Worked rounds on a nanobody against a DUF4286 domain-containing protein

The target is a DUF4286 domain-containing protein from an Acidobacteriota bacterium. The binder is a nanobody, a single antibody domain that usually grips its target through three loops, CDR1 to CDR3. Residues are numbered sequentially along each chain shown.

Target sequence: MLVYEVTVCLQYADEEAFRGFMTEAHIPDIVATGCFDQVSFQRLGEKHFRTQYQALHQEDLDRYLTQHAPQFREDFLKHFPGETEVERQVWTIEQSWS
Starting design: QVQLVESGGGLVQTGGSLRLSCAASGRTFSLVSMGWFRQAPGKEREFVSSIFWSDGSTFYANSVKGRFTISRDNAKNTVYLQMNSLKAEDTAVYYCAAQLIPDDTGYSYKLKLYWGQGTQVTVSS

The predicted pose of the binder on its target:
């Protein structure tokens, strides 16, 4: 299992507009690709957000990154042109407890 | 290391025009967008305009729409801001800004904002 993690720091973007776009359009559209089985949208503090997308298999993440991610990234950046910093990381889940 | 070098600022009368330019140079990087922000005395830095490197899409703050035009030269990694019908309210330090990825290593990257040193634009009545 892998976690595709995107952290966004808002520099000049309106925080409420960002939350609306993320929860009402961007994240739902990414979920609709079928590449991820769990998604969470988190806030650290003012203007600092993180989305974690869990993929069951490497091939699901690879499909998202090659077929969908470039367009979703461009669409996001164009909604907040020049107004964000973004970090993308991929984590491998070593073990889970429930 | 990435450098942004601005030019074209100066003093102009109201109704006049200026053209700013900014070139991005340095080590290998993936350029996503270039644009302009401005900061008037006692105010926070605000977005003016940007252009996306992938397809040339342009974006403008409402306060400058119809008066300012952003353009680019892809081969030179250079962005231009044509400022027409200048007003006293346009007086500010104008900063070139670039969104870029300095080290794209596949699955992990950081998209960062980079800034020039700024150029003064003064609009006198």
């Amino acid at each position: 299992m892998l976690v595709y993690e995107v952290t966004v720091c808002l520099q000049y973007a309106d925080e409420e507009a960002f939350r609306g776009f993320m929860t009402e359009a961007h994240i739902p559209d990414i979920v609709a690709t079928g590449c991820f089985d769990q998604v969470s949208f988190q806030r650290l503090g003012e203007k600092h957000f993180r989305t974690q997308y869990q993929a069951l298999h490497q091939e699901d993440l690879d499909r998202y990154l090659t077929q969908h991610a470039p367009q979703f990234r461009e669409d996001f950046l164009k909604h907040f042109p020049g107004e964000t910093e973004v970090e993308r990381q991929v984590w491998t889940i070593e073990q889970s407890w429930s | 290391q990435v450098q942004l070098v601005e030019s074209g600022g100066g003093l102009v009368q109201t109704g006049g025009s200026l053209r700013l330019s900014c070139a991005a140079s340095g080590r290998t990087f993936s350029l996503v967008s270039m644009g302009w922000f401005r900061q008037a005395p006692g105010k926070e830095r605000e977005f003016v305009s940007s252009i996306f490197w992938s397809d040339g899409s342009t974006f403008y703050a409402n306060s400058v729409k119809g008066r300012f035009t952003i353009s680019r030269d892809n081969a030179k990694n250079t962005v231009y801001l044509q400022m027409n019908s200048l007003k006293a309210e346009d007086t500010a330090v104008y900063y070139c800004a670039a969104q870029l990825i300095p080290d794209d290593t596949g699955y992990s990257y950081k998209l960062k904002l980079y800034w020039g040193q700024g150029t003064q634009v003064t609009v006198s009545s």

The starting design lays CDR3 along a target strand. Tyr109 and Leu111 pair backbone to backbone with target Arg88 and Val86, while Leu113's backbone bonds to target Glu85. CDR2 covers a target helix and the loop after it: Phe52 packs on Leu77, Lys78 and Pro81, and Asp55 forms a salt bridge with Lys78 while sitting near the like-charged Glu74. Framework residues Phe37, Arg45 and Trp115 rest on target Tyr12.

Every structure and outcome here is computed, not measured, so each statement about binding is a forecast from a model. Each round compares its changes with the reference, the best design so far.

1. Asp55 sits in CDR2, near one target residue of each charge. What does Asp55→Leu do?
Result: The change is predicted to be strongly damaging, and the reference stays. Asp55 has a salt bridge with target Lys78 and an unfavorable neighbor in Glu74. With Leu55 the model finds no reliable placement, so no new contacts can be read. Uncharged leucine cannot pair with Lys78, which probably matters more than relief from Glu74.

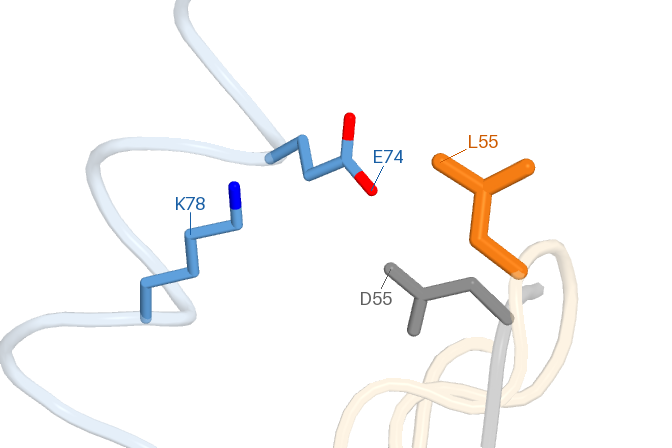
Asp55→Leu on the binder, old side chain gray and new one orange, with target Glu74 and Lys78 in blue. These views use one predicted model apiece and draw its polar contacts as dashes; the text follows the consensus of the predictions, so the two can differ.

2. Two CDR3 positions change together: Ile101→Asn + Leu113→Phe. Is the pair an improvement?
Result: The predicted effect is negative, so the reference is kept. Ile101 only grazes target Arg73, and Asn101 holds no steady contact. Leu113 packs on target Gln11 and Glu85; Phe113 keeps both and adds Gly82, but its backbone bond to Glu85 disappears. Phe52, Gln99 and Leu111 also lose contacts with Pro81, Gly82 and Val86 respectively, while Gly106's backbone gains a bond to Arg73. The two changes cannot be judged separately.

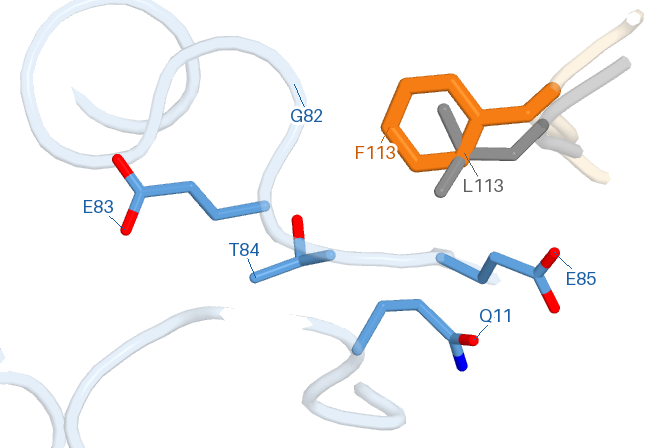
Leu113→Phe on the binder, with target Gln11, Gly82, Glu83, Thr84 and Glu85.

3. Leu111 lies in the part of CDR3 that runs beside the target strand. Can it become aromatic, as Leu111→Tyr?
Result: By the model, this version is far less likely to bind, and the reference is unchanged. Leu111 packs on target Leu77 and Val86 and pairs with Val86 through its backbone. No dependable pose emerges with Tyr111. Tyrosine's greater size and polar hydroxyl may suit these two hydrophobic neighbors poorly.

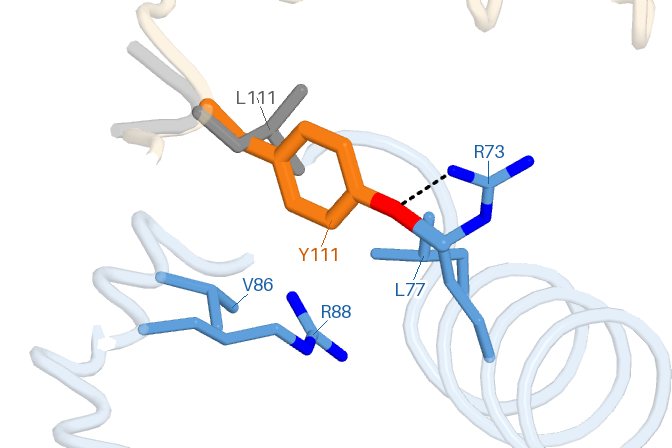
Leu111→Tyr on the binder, with target Arg73, Leu77, Val86 and Arg88.

4. Near the end of CDR3, what follows from Leu113→Pro?
Result: The change is predicted to be damaging, and the reference stands. Leu113's packing on target Gln11 and Glu85 and its backbone bond to Glu85 all go, leaving Pro113 against Gly82. Leu111 gains packing on Arg73, but Phe52 and Phe59 lose Pro81, and Ser57 loses its hydrogen bond to Lys78. Proline's smaller side chain probably fails to replace what leucine covered.

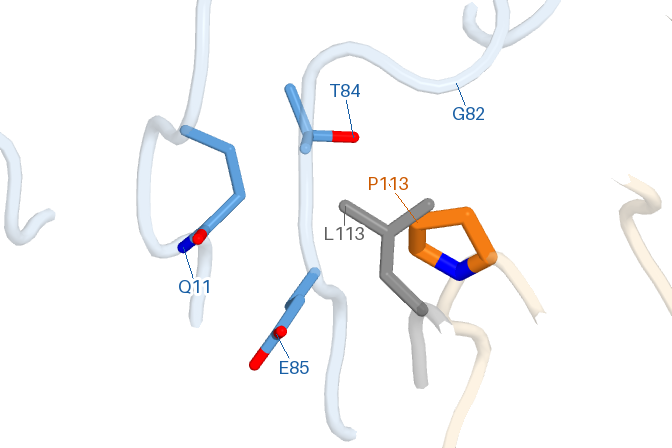
Leu113→Pro on the binder, with target Gln11, Gly82, Thr84 and Glu85.

5. One change in CDR2 and one in CDR3 add aromatic bulk: Phe52→Trp + Lys110→Tyr. How does the pair fare?
Result: The predicted effect is strongly negative; the reference does not move. Phe52 packs on target Leu77, Lys78 and Pro81, and Lys110 on Glu87. The model cannot settle on a pose for the double variant. Tryptophan is bulkier than phenylalanine, and tyrosine lacks lysine's positive charge beside Glu87; either could contribute, and the pair does not show which.

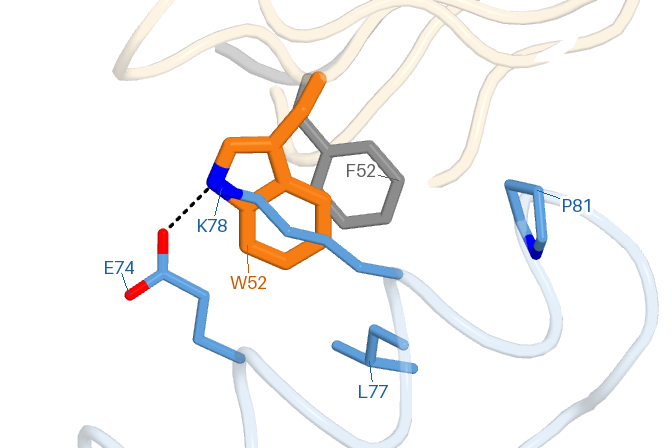
Phe52→Trp on the binder, with target Glu74, Leu77, Lys78 and Pro81.

6. Position 111 comes up again, now with a side chain of the same size but a different branch: Leu111→Ile. Does the shape matter?
Result: The change is predicted to be advantageous, and Ile111 enters the reference. Its own contacts are the same as before: packing on target Leu77 and Val86, and backbone pairing with Val86. Elsewhere, Phe37 and Leu113 now pack on Glu83, and Gln99 gains a hydrogen bond to Thr84's side chain. These additions may help, but nothing at position 111 itself explains the gain.

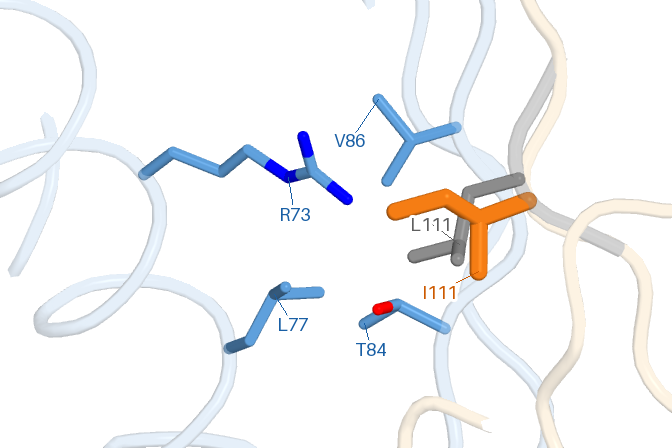
Leu111→Ile on the binder, with target Arg73, Leu77, Thr84 and Val86.

7. What happens with Ser50→Lys in CDR2 + Leu113→Ile in CDR3?
Result: By the model, the double variant is far less likely to bind, and the reference holds. Ser50 scarcely meets target Pro81 and Gly82, whereas Lys50 packs on Pro81 and bonds to its backbone. Ile113 keeps Glu83, Glu85 and the backbone bond but loses Gln11. Ile111 gains Arg73; Phe52 loses Pro81, and Gln99 loses Gly82 and its bond to Thr84's side chain. These mixed contacts do not account for so large a fall, nor do they assign it to one change.

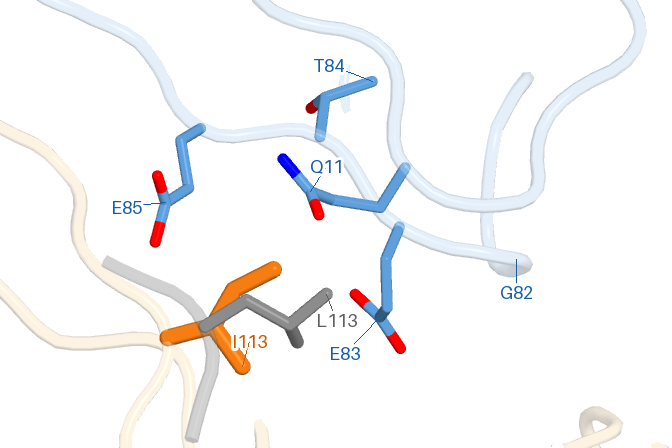
Leu113→Ile on the binder, with target Gln11, Gly82, Glu83, Thr84 and Glu85.

8. In CDR3, does one positive side chain serve as well as another in Lys110→Arg?
Result: The change is predicted to be tolerated, with no real difference either way, so the reference keeps Lys110. Both side chains pack on target Glu87. Tyr107's backbone bond to Arg88 is lost, without visible cost. The shared positive charge next to Glu87 is a likely reason for the match.

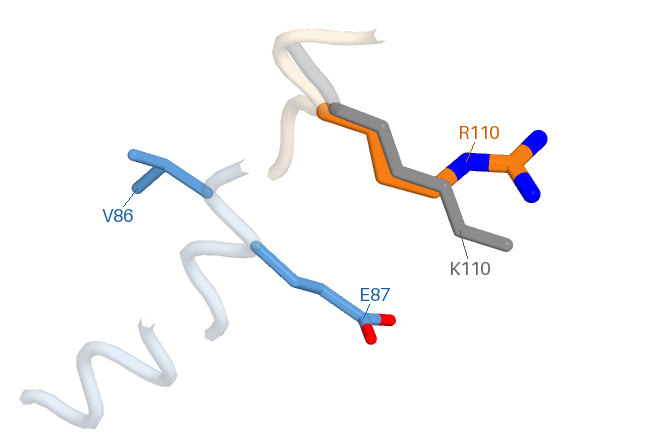
Lys110→Arg on the binder, with target Val86 and Glu87.

9. Gln99 stands at the start of CDR3. Is a longer, charged side chain useful there, as in Gln99→Arg?
Result: The predicted effect is negative, and the reference remains. Gln99 packs on target Gly82 and bonds to both the backbone and side chain of Thr84. Arg99 keeps Gly82 and the side-chain bond, loses the backbone one, and adds packing on Leu77 and Pro81 plus bonds to the backbones of Leu77, Phe80 and Pro81. Leu113 loses Glu83, while Phe47 and Ser50 gain contacts. More contacts accompany a poorer prediction, and they do not explain it.

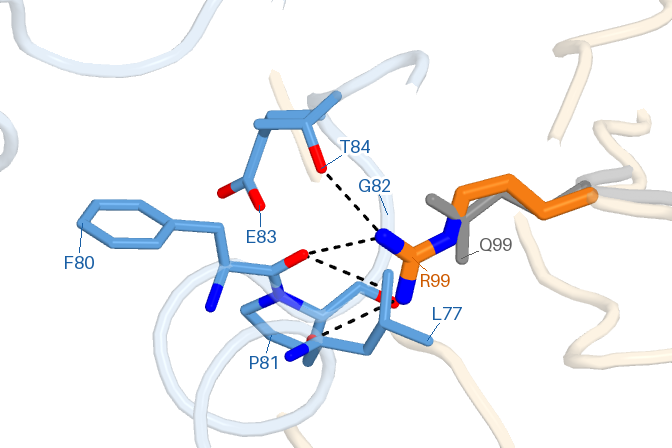
Gln99→Arg on the binder, with target Leu77, Phe80, Pro81, Gly82, Glu83 and Thr84.

10. Both ends of the interface change in Phe52→His + Tyr107→Trp. What does the model make of it?
Result: The pair is predicted to be severely damaging, and the reference is retained. His52 bonds to target Glu74 and still packs on Lys78, but gives up Leu77 and Pro81. Trp107 packs on Tyr4, Arg88 and Val90 and pairs with Arg88's backbone. The whole binder shifts, and Phe37 loses Gly82 and Glu83. Histidine's more polar ring may be a poor substitute beside Leu77, but the shared shift prevents blaming either change.

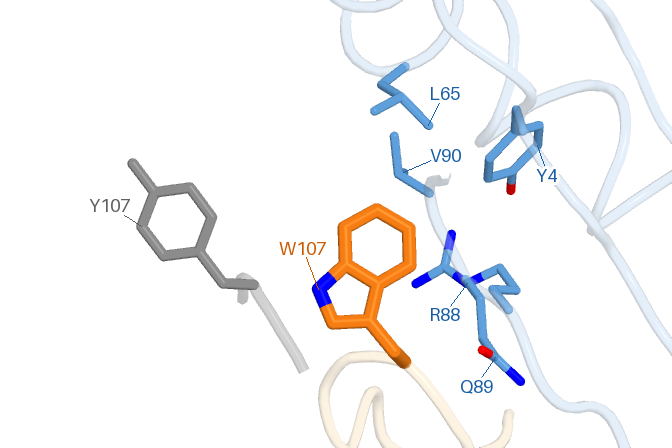
Tyr107→Trp, with the old binder laid onto the new pose and target Tyr4, Leu65, Arg88, Gln89 and Val90 drawn.

11. What becomes of CDR3 with Tyr109→Gly + Leu113→Phe?
Result: By the model, binding becomes much less likely, so the reference stays put. Tyr109 packs on target Arg73 and Arg88; Gly109, having no side chain, retains only the backbone pairing with Arg88. Phe113 preserves all of Leu113's contacts and adds Gly82. Lys110 gains a salt bridge with Glu87, but Phe37 loses Gly82 and Glu83, and Phe47 loses Pro81. The missing side chain at 109 is a plausible cost, though the pair leaves this unproven.

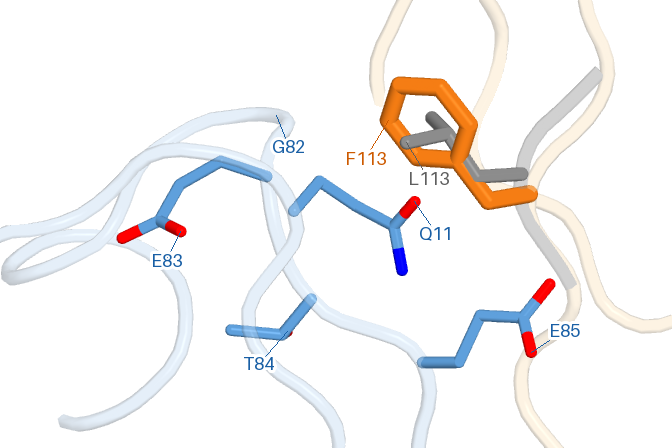
Leu113→Phe on the binder, with target Gln11, Gly82, Glu83, Thr84 and Glu85.

12. Can the binder take Ser33→Glu in CDR1 + Phe59→Leu in CDR2?
Result: The predicted effect is strongly negative, leaving the reference as it was. Ser33 makes only slight contact with target Gly82, while Phe59 packs on Lys78 and Pro81. The variant has no trustworthy pose from which to read replacements. Leucine is smaller than phenylalanine and not aromatic, which may weaken that packing, but the new charge at 33 could equally be involved.

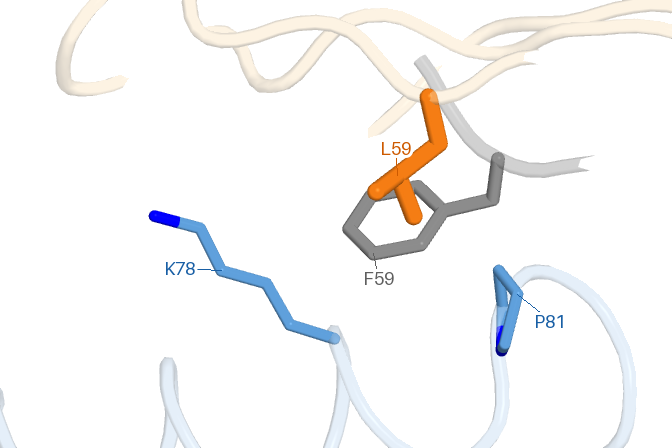
Phe59→Leu on the binder, with target Lys78 and Pro81.

13. Two neighbors in CDR3 change at once: Tyr107→Phe + Ser108→Pro. Where does this lead?
Result: The pair is predicted to be advantageous, and both changes join the reference. Tyr107 holds target Arg88 by a backbone bond; Phe107 loses that bond but packs on Tyr4, Leu65, Arg88 and Val90. Position 108 has only light contact before and after, and Tyr109 loses Arg73. Phenylalanine's less polar ring probably suits Leu65 and Val90, although proline's share is unknown.

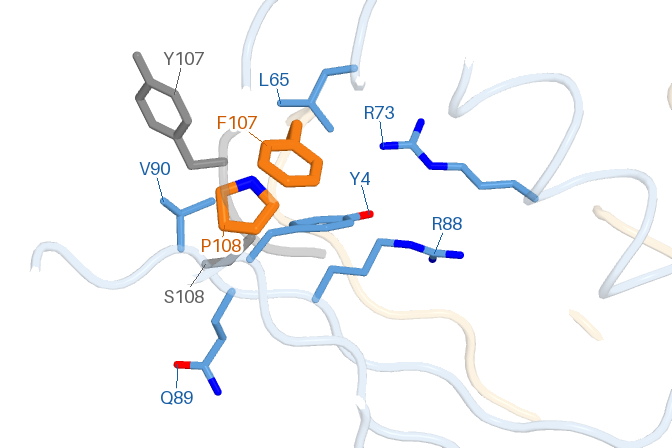
Tyr107→Phe and Ser108→Pro on the binder, with target Tyr4, Leu65, Arg73, Arg88, Gln89 and Val90.

14. How much does the side chain at 113 contribute? Leu113→Gly removes it.
Result: The change is predicted to be highly damaging, and the reference is not replaced. Gly113 keeps the backbone bond to target Glu85 but loses all packing on Gln11, Glu83 and Glu85. New hydrogen bonds from Ser54 to Glu74 and from Gln99 to Gly82's backbone do not compensate. The backbone bond alone therefore seems insufficient.

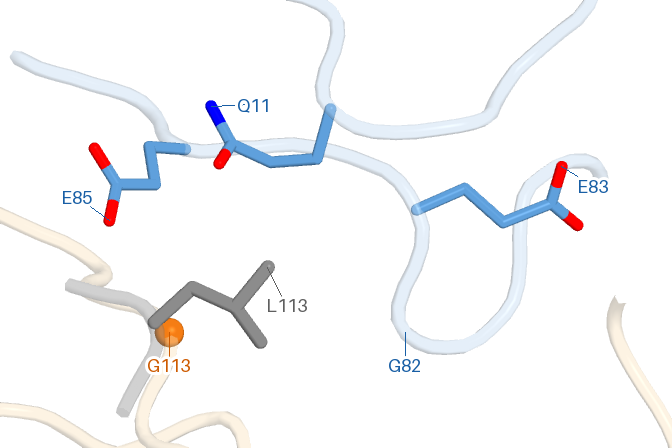
Leu113→Gly on the binder, with target Gln11, Gly82, Glu83 and Glu85.

15. What is the effect of Phe52→Leu in CDR2 + Pro108→Arg in CDR3?
Result: By the model, this pair is much less likely to bind, and the reference carries on unchanged. Phe52 packs on target Leu77, Lys78 and Pro81; Pro108 lightly touches Arg88. No pose is firm enough to show what replaces them. Leucine offers less surface than phenylalanine, and Arg108 brings positive charge near Arg88; the two possible costs cannot be separated.

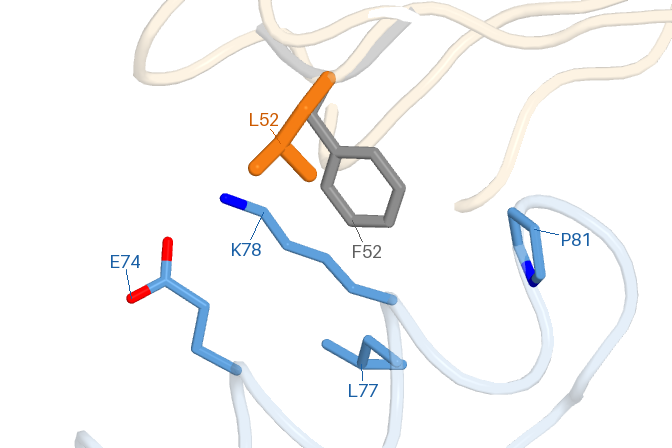
Phe52→Leu, with the variant laid onto the earlier design's pose and target Glu74, Leu77, Lys78 and Pro81 drawn.

16. Tyr109 faces a positively charged part of the target. What does Tyr109→Glu do?
Result: The predicted effect is positive, and Glu109 becomes part of the reference. The backbone pairing with target Arg88 survives, and Glu109 adds salt bridges with Arg73 and Arg88 while packing on Arg88. Opposite charges are the likely reason for the gain.

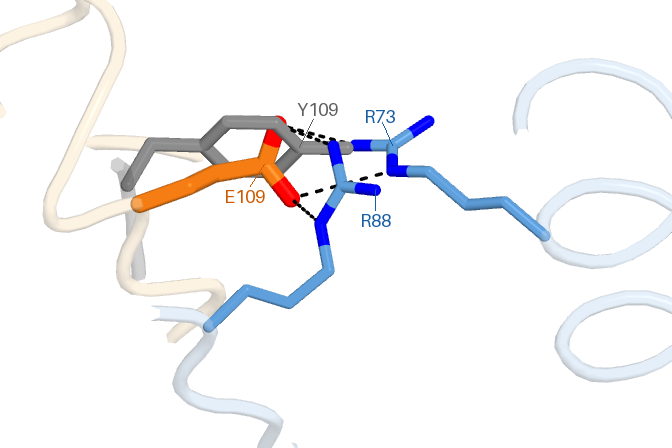
Tyr109→Glu on the binder, with target Arg73 and Arg88.

17. Could the negative charge move one position along, as Pro108→Glu + Glu109→His?
Result: The pair is predicted to be damaging, so the reference persists. Glu108 only brushes target Arg88 and Gln89. His109 has faint contacts with Arg73, Val86, Glu87 and Arg88, without the salt bridges or backbone pairing. Arg45 gains a bond to Tyr12, but Phe52 loses Glu74, and Phe107 loses Tyr4 and Arg88. Losing Glu109's charge pairing probably hurts, though both changes may contribute.

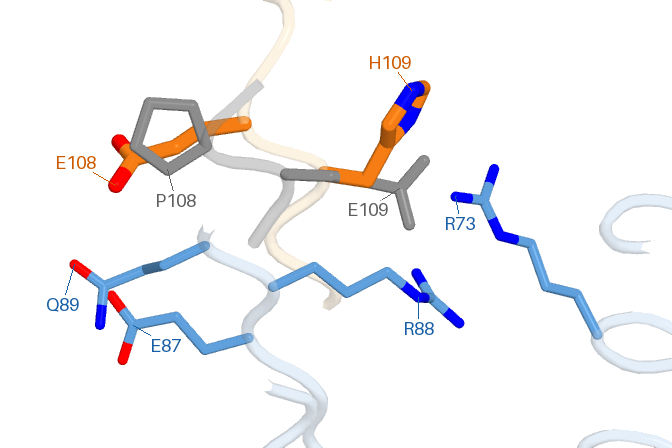
Pro108→Glu and Glu109→His on the binder, with target Arg73, Glu87, Arg88 and Gln89.

18. In CDR2, what does a negative charge do at position 52, through Phe52→Glu?
Result: By the model, the variant is far less likely to bind, and the reference is kept. Phe52 packs on target Glu74, Leu77 and Lys78; Glu52 packs only on Leu77 and sits near the like-charged Glu74. Asp55 and Ser57 lose their bonds to Lys78, and Phe59 loses Pro81, while Phe107 gains Val90. Repulsion from Glu74 is a likely contributor.

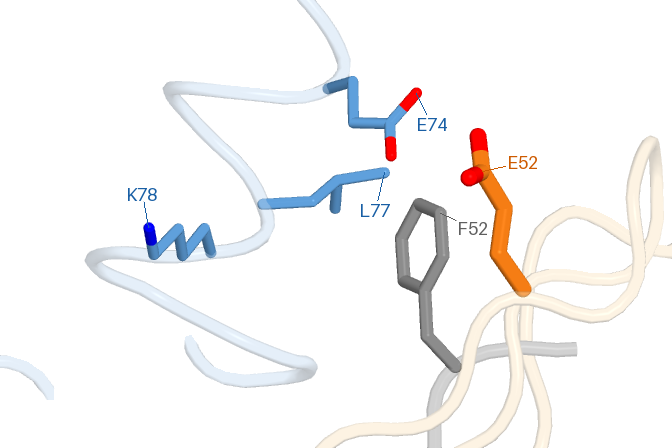
Phe52→Glu on the binder, with target Glu74, Leu77 and Lys78.

19. Target Glu83 and Glu85 lie near position 113. Does a positive charge help there, as Leu113→Arg?
Result: The change is predicted to be strongly damaging, and the reference stays. Arg113 packs on target Gln11, Tyr12 and Glu83, bonds to Gly82's backbone and keeps its own backbone bond to Glu85, but no longer packs on Glu85. Gln99 loses its bond to Thr84's side chain, and Phe107 loses Tyr4 and Leu65. Those losses may matter, but the contacts at 113 do not explain the size of the fall.

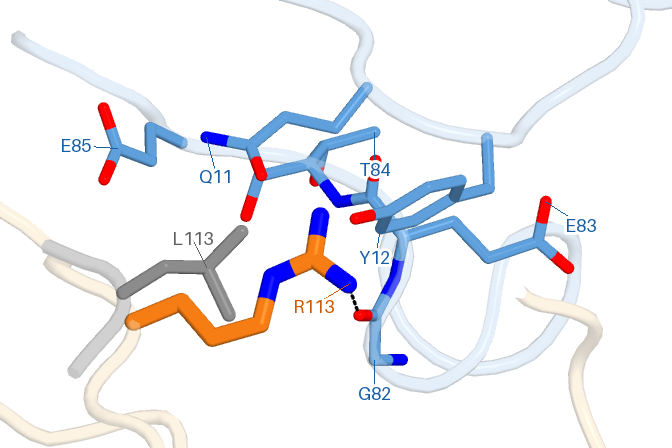
Leu113→Arg on the binder, with target Gln11, Tyr12, Gly82, Glu83, Thr84 and Glu85.

The best design overall is the reference from round 16. It differs from the start by Tyr107→Phe, Ser108→Pro, Tyr109→Glu and Leu111→Ile, and is predicted to be far more likely to bind than the starting design.

Final design: QVQLVESGGGLVQTGGSLRLSCAASGRTFSLVSMGWFRQAPGKEREFVSSIFWSDGSTFYANSVKGRFTISRDNAKNTVYLQMNSLKAEDTAVYYCAAQLIPDDTGFPEKIKLYWGQGTQVTVSS

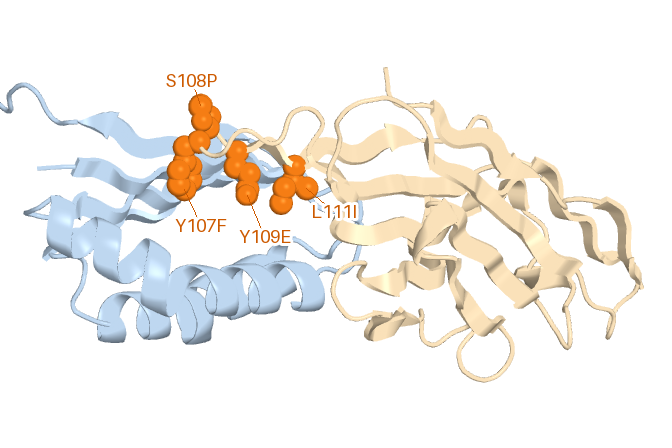
The whole final complex, target pale blue and binder pale orange, with the side chains that differ from the start shown as orange spheres.

What this target wants from a binder

The predictions favor a CDR3 that pairs with the target strand and varies its side chains to match each neighbor. At 109, a negative side chain suits target Arg73 and Arg88. At 111, a compact hydrophobic side chain suits Leu77 and Val86: isoleucine does better than leucine, and tyrosine far worse. At 110, lysine and arginine serve equally well beside Glu87. At 107, phenylalanine looks favorable near Leu65, but it arrived together with Pro108, so the credit is shared.

Leucine is the best choice seen at 113. Proline, glycine and arginine each fail there alone, while phenylalanine and isoleucine appear only in losing pairs. Keeping the backbone bond to Glu85 is not enough, and neither is adding positive charge. Gln99 is also better kept than lengthened to arginine.

In CDR2, the predictions favor Phe52 against Leu77 and Lys78, and Asp55 paired with Lys78. Glutamate at 52 is clearly unfavorable; tryptophan, histidine and leucine were tried there only alongside other changes, so the case against them is weaker. Phe59 is worth keeping for the same cautious reason.

The things to avoid are negative charge near Glu74, loss of the charge pairing at 55 or 109, and the assumption that more contacts mean better binding. Arg99 and Arg113 both make new contacts, yet both are predicted to be worse.